Interviewer: The starting design is a 65-residue minibinder: MDEEEEFRARYEEATGRALSPEEERMVREFFRRREGMSPEELAEAYPEFLVRLAVLAREELERAA

Its target is 5-formyltetrahydrofolate cyclo-ligase from Enterocloster: MMGEQRTAEEKKRLRREMLARRDRMEPARADELNRRLWEQMERYQQLWSGMPVYTYISYRREADTRRLVRELWKRGIPVAAPRTEDGRMEFYRIRSESDLTAGYRGIPEPVCGCEKAEEERALVIVPGAVFDLQGYRIGYGGGYYDRFMAREPGHETMGLAYDFQVVPRLPVEEYDLPVGKILTTSGLLP

Here is the predicted structure of the unmutated complex.
């Protein structure tokens, strides 16, 4: 009881601090970090070029996924993006920019007519505010990715992170699920 | 001196293993340079050092396989 409350408070503080640091980045710095991240994406393209990809559509200072999405489309690799309805996150096929609209709070999401992606095994690109060396993360507070991964455990999972979003170890709660890999501006973890 | 020891203990706890010789070299080099850093410089340099150290460990394991 007390340990759970202290852990939750610590996670909230870390999330706030890391998001503030991310959101204060100068545009030129963000561009530089995302250029480096794309270099790593290219170096490790075997991770994402051989299966359908479920990915968030980056918003504000999130690690950039827009270039990845365009490259996947160019290569004919199936891409899906998330939409949340009734508290449940699902992935929907997107085939072009016209399949995306501004959703809740301006966050890009698939339009109503997009078909649900139903792969048993896809690569899921997982967002987060903070990641640790074991693959655990602090997200944005909704728990949607943890619940999705628990519901659909057959997917491969990879976080995208700027180096400053990585810490040695996060406090971990019983139902937290680690991602399988984290691709960073300086390379691939673990 | 104390900073380097503290880092080593925390990193080994987080990863569950002892540092390799090359990791040891990276840690020593970083903490040698750390001596001349301001707090702002450290905040910029430390995350990259941490990630590069962990990337080295993964690459070493891949080569051993």
């Amino acid at each position: 009881m007390m340990g759970e409350q202290r852990t939750a408070e610590e996670k909230k503080r870390l999330r706030r601090e890391m998001l503030a640091r991310r959101d204060r980045m100068e545009p030129a710095r963000a561009d530089e970090l995302n250029r480096r991240l794309w270099e790593q994406m290219e170096r490790y393209q075997q991770l994402w070029s051989g299966m359908p990809v479920y990915t968030y559509i980056s918003y504000r200072r999130e690690a950039d996924t827009r270039r990845l999405v365009r490259e996947l489309w160019k290569r004919g690799i199936p891409v899906a993006a998330p939409r949340t309805e009734d508290g449940r996150m699902e992935f929907y096929r997107i085939r072009s920019e016209s399949d995306l609209t501004a959703g809740y709070r301006g966050i890009p999401e698939p339009v109503c007519g997009c078909e649900k992606a139903e792969e048993e095994r896809a690569l899921v690109i997982v967002p987060g505010a903070v990641f640790d060396l074991q693959g655990y993360r602090i997200g944005y507070g909704g728990g949607y990715y943890d619940r999705f991964m628990a519901r659909e455990p057959g997917h491969e999972t990879m976080g995208l992170a700027y180096d400053f979003q990585v810490v040695p170890r996060l406090p971990v709660e019983e139902y937290d699920l680690p991602v399988g890999k984290i691709l960073t501006t300086s390379g691939l973890l673990p | 001196m104390d900073e380097e020891e503290e880092f080593r203990a925390r990193y080994e706890e987080a990863t569950g293993r002892a540092l390799s010789p090359e990791e040891e070299r990276m840690v020593r080099e970083f903490f040698r340079r750390r001596e001349g850093m301001s707090p702002e410089e450290l905040a910029e340099a430390y995350p990259e050092f941490l990630v590069r150290l962990a990337v080295l460990a993964r690459e070493e394991l891949e080569r051993a396989a």

How does the binder sit?

Designer: Mostly on helix 3, which lays Pro47, Leu50, Val51, Ala54 and Val55 across a largely nonpolar target patch including Leu133, Phe164, Val166 and Pro168. Around it, binder Glu44, Glu48 and Glu59 pair with target Arg29, Arg36 and Arg43, while helix 1 contributes Tyr11 and Ala14. These structures and all changes in binding are computed, not measured.

Interviewer: Call the best design so far the parent sequence. What do the binder mutations Ala14→Glu, Arg58→Asp and Glu59→Arg do to it?

Designer: Together they are predicted to be severely deleterious, and no reliable pose emerges. In the parent sequence, Ala14 nestles against target Pro168, Arg58 hydrogen-bonds to target Tyr44 and the Leu188 backbone, and Glu59 pairs with target Arg43. Adding one charge and reversing two could upset all of this, but the blame can't be divided.

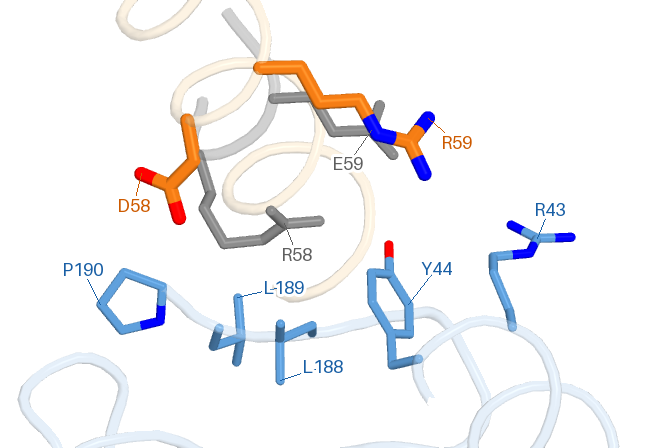
Arg58→Asp and Glu59→Arg near target Arg43, Tyr44 and Leu188, with old side chains gray, new ones orange and target residues blue. In every panel, a dashed line is a polar contact in that particular model; the discussion ignores those that don't recur across predictions.

Interviewer: What about Arg10→Leu?

Designer: It is predicted to boost binding and joins the parent sequence. The arginine, on helix 1, has no lasting target contact, whereas leucine rests against target Pro168. Extending the nonpolar interface apparently outweighs losing Glu48's salt bridge to target Arg36 and Val51's contact with target Leu189.

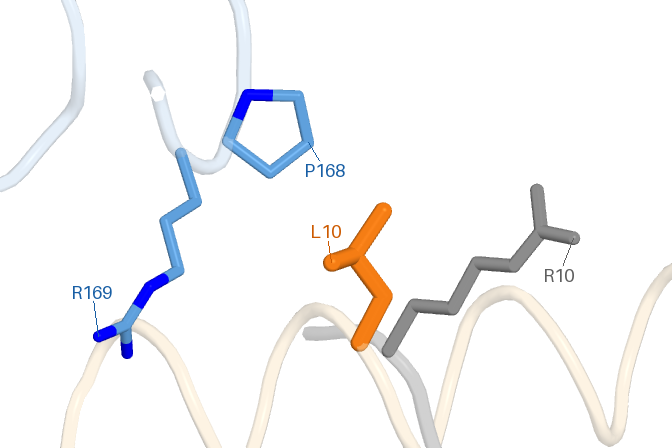
Arg10→Leu beside target Pro168 and Arg169.

Interviewer: And Tyr46→His, Leu50→Ile and Arg58→Val, all on helix 3?

Designer: That design scores far below the parent sequence. Position 46 stops grazing target Pro168, position 50 trades target Val166 and Val167 for Leu133, and position 58 loses target Leu188. Binder Glu48 and Ala54 regain contacts, but Leu10 leaves target Pro168 and Glu13 loses a salt bridge to target Arg169. Poorer packing may be responsible, though no mutation is isolated.

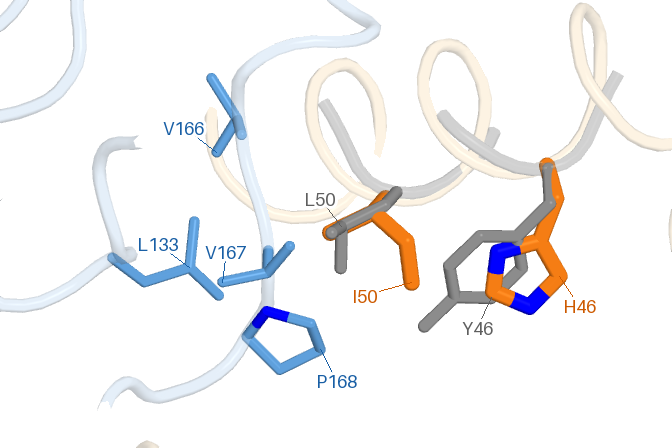
Leu50→Ile and Tyr46→His with target Leu133, Val166, Val167 and Pro168.

Interviewer: How does Glu23→Gln fare?

Designer: It comes out ahead in the prediction and is kept. It removes a negative charge from helix 2, but neither side chain engages the target, so the contacts don't explain the gain.

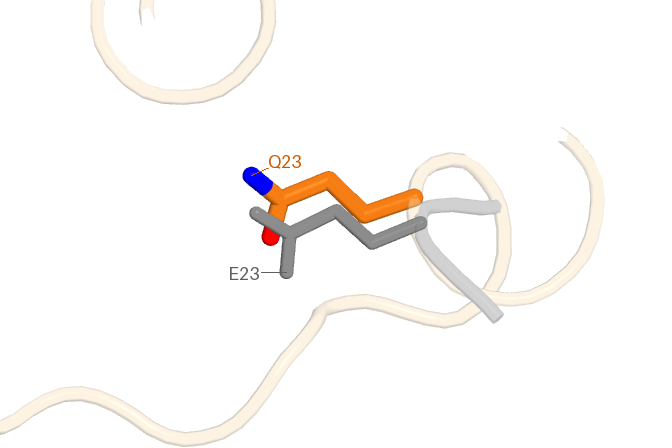
Glu23→Gln, with no target residue close enough to draw.

Interviewer: What happens with Ala54→Asn?

Designer: The predicted effect is strongly negative. Alanine on helix 3 just brushes target Leu133, Leu189 and Pro190, while asparagine presses against Leu133. A larger, polar amide probably fits badly among these nonpolar side chains, shedding water without gaining hydrogen bonds.

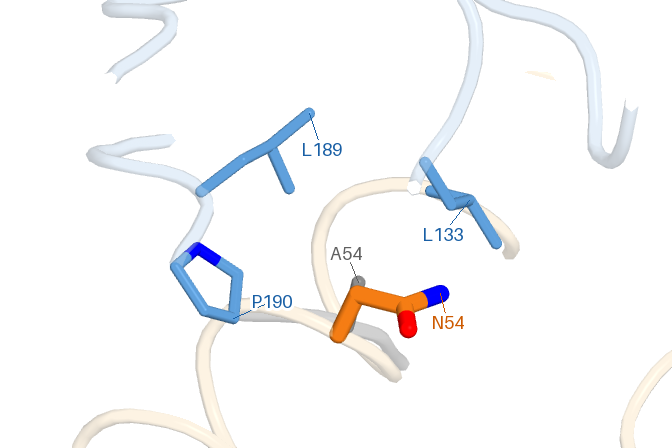
Ala54→Asn among target Leu133, Leu189 and Pro190.

Interviewer: And Tyr11→Lys, on helix 1?

Designer: It is predicted to diminish binding sharply. The tyrosine lies against target Leu133, and lysine finds no stable partner. Binder Leu50 picks up target Leu133 and Val51 picks up target Ser186, but these seem a poor substitute for a broad aromatic face.

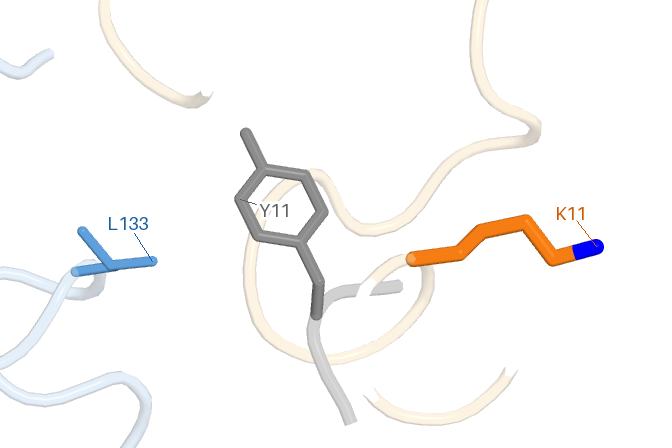
Tyr11→Lys beside target Leu133.

Interviewer: What of Tyr46→Phe, Glu59→Tyr and Glu62→Trp?

Designer: This design comes out behind in the prediction. None of the new rings on helix 3 settles on the target, and both Tyr46's light touch on target Pro168 and Glu59's salt bridge to target Arg43 disappear. The lost bridge is a plausible cause, but the mutations can't be separated.

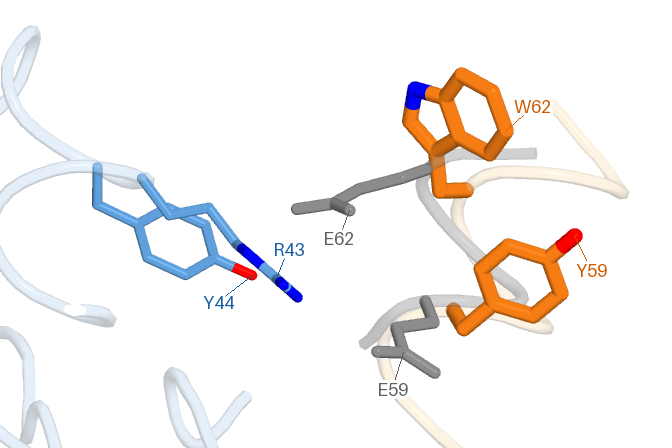
Glu59→Tyr and Glu62→Trp near target Arg43 and Tyr44.

Interviewer: How about Arg34→Ala?

Designer: It is predicted to be neutral and isn't kept. Neither residue holds the target from this helix 2 position, and a new contact between binder Val51 and target Ser186 makes no evident difference.

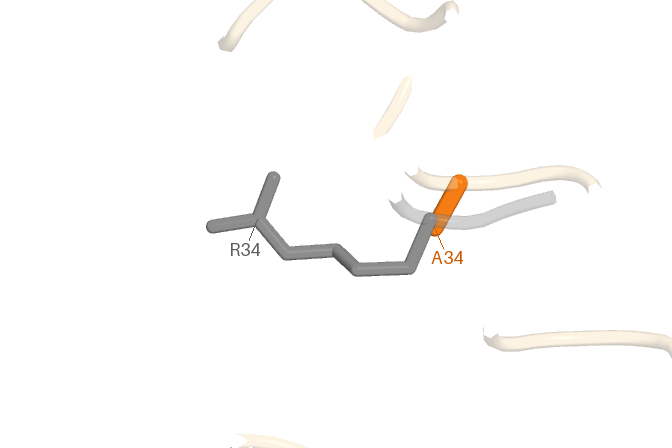
Arg34→Ala, with no target residue near enough to show.

Interviewer: And Glu6→Arg, Glu40→Ala and Ala57→Gly together?

Designer: The predicted effect is positive, so all three enter the parent sequence. Position 6 is on helix 1 and the others are on helix 3. None makes a persistent target contact before or after, leaving the gain unexplained.

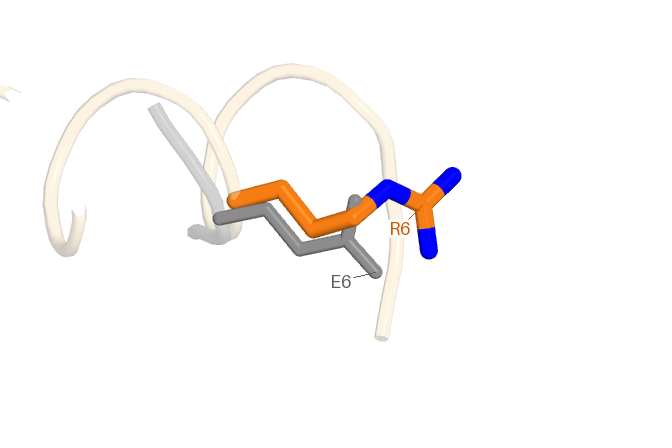
Glu6→Arg, with no target residue within drawing range.

Interviewer: What does Leu19→Ile do?

Designer: It scores level with the parent sequence, which stands. This loop position stays off the target either way, and binder Glu13 comes to lean on target Arg169 without apparent benefit.

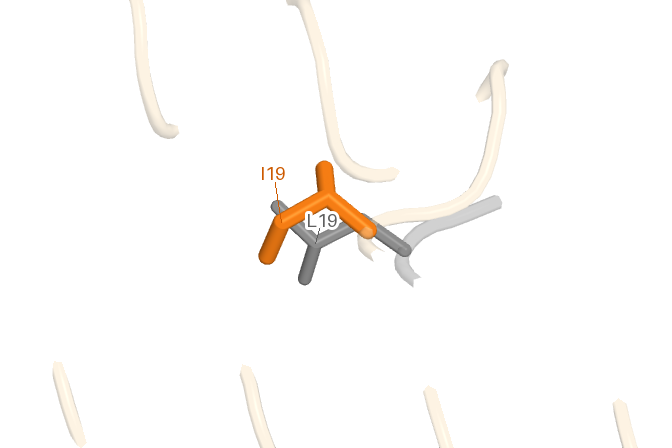
Leu19→Ile, with no target residue close enough to appear.

Interviewer: What about Arg6→Ala, Ala18→Arg and Leu61→Ala?

Designer: Predicted binding is essentially unchanged, and they aren't carried forward. They lie on helix 1, a loop and helix 3 respectively, and neither the old nor the new side chains engage the target.

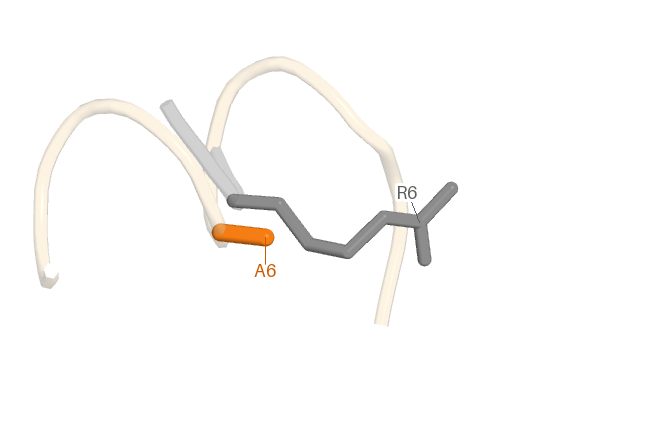
Arg6→Ala, with no target residue near enough to draw.

Interviewer: And Leu50→Tyr?

Designer: That is predicted to be highly deleterious. Leucine spans target Val166, Val167 and Pro168, but tyrosine keeps only Pro168. Binder Ala43 also loses its backbone hydrogen bond to target Arg21, while Glu48 now touches target Asp163. The bulky, rigid ring may keep helix 3 from seating closely.

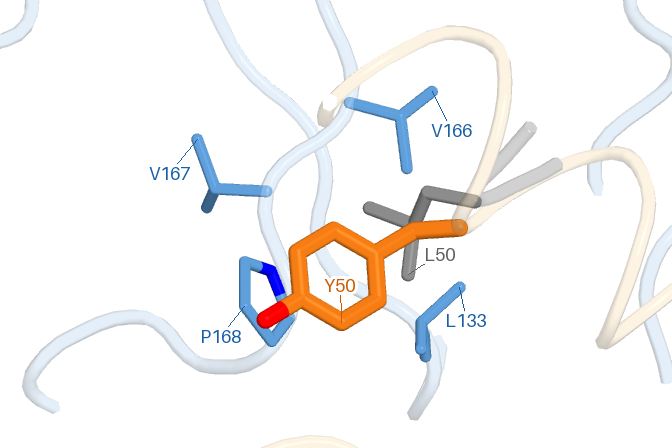
Leu50→Tyr with target Leu133, Val166, Val167 and Pro168.

Interviewer: How does Arg52→Lys compare?

Designer: It ties in the prediction, so arginine stays. Both reach from helix 3 to target Ser186 and put a positive charge near target Arg36, so the chemistry hardly changes. Binder Val51 gains target Leu189, and Glu48 no longer sits close to target Asp163, to no net effect.

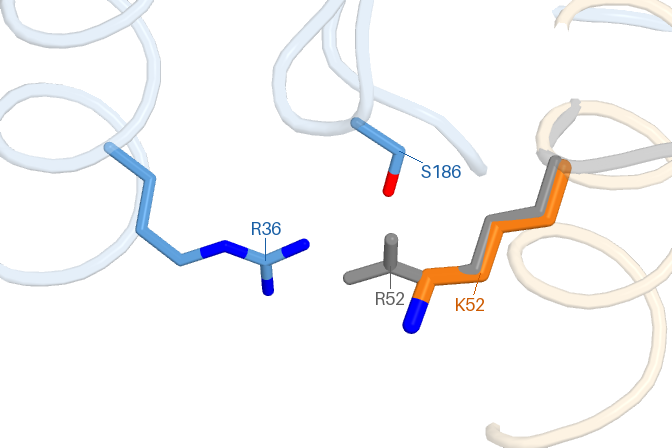
Arg52→Lys near target Arg36 and Ser186.

Interviewer: And Glu48→Lys, one helical turn away?

Designer: It is predicted to diminish binding. Glutamate forms a salt bridge with target Arg36 in the parent sequence, despite the nearby negative charge of target Asp163. Lysine gives up that bridge and sits near target Arg29 and Arg36, which probably repel it.

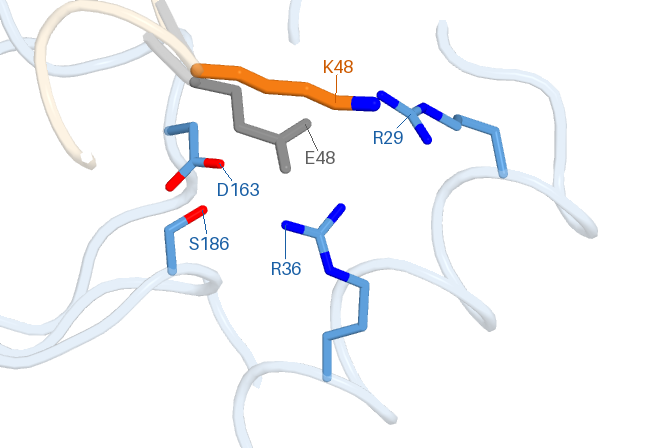
Glu48→Lys with target Arg29, Arg36 and Asp163.

Interviewer: What about Val51→Ile?

Designer: It scores below the parent sequence. Isoleucine keeps valine's contacts with target Asp163, Val166, Thr184 and Ser186 and adds Leu189. However, binder Glu44 and Glu48 lose their salt bridges to target Arg21 and Arg36 respectively. The extra carbon may nudge helix 3 enough to cost more than it adds.

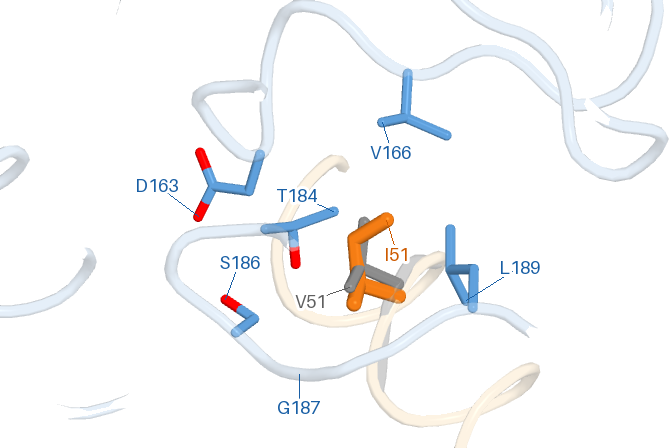
Val51→Ile among target Asp163, Val166, Thr184, Ser186 and Leu189.

Interviewer: Which design is best overall?

Designer: The one carrying Glu6→Arg, Arg10→Leu, Glu23→Gln, Glu40→Ala and Ala57→Gly. It scores far above the start, with a confidently predicted interface: MDEEERFRALYEEATGRALSPEQERMVREFFRRREGMSPAELAEAYPEFLVRLAVLGREELERAA

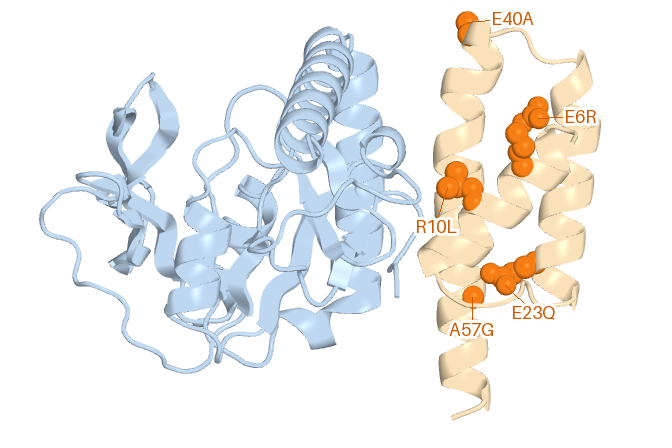
The final complex, with the target pale blue, the binder pale orange and side chains that differ from the start as orange spheres.

Interviewer: So what does this target want from a binder?

Designer: The predictions favor a closely fitted nonpolar core on helix 3: leucine at 50 against target Val166 to Pro168, valine at 51 against target Val166 and Thr184, and a small alanine at 54 beside target Leu133. Helix 1 widens that core, with leucine at 10 on target Pro168 and tyrosine at 11 on target Leu133.

At the rim, they favor glutamates at 44, 48 and 59 facing the target's arginines, with Ala14 and Arg58 supplying hydrogen bonds. Of these positions, only 48 is tested alone, so the others are less certain.

They disfavor extra bulk at 50 or 51, a polar amide at 54, and lysine at 11 or 48. Mutations away from the interface are neutral or helpful in these predictions, for reasons the contacts don't reveal.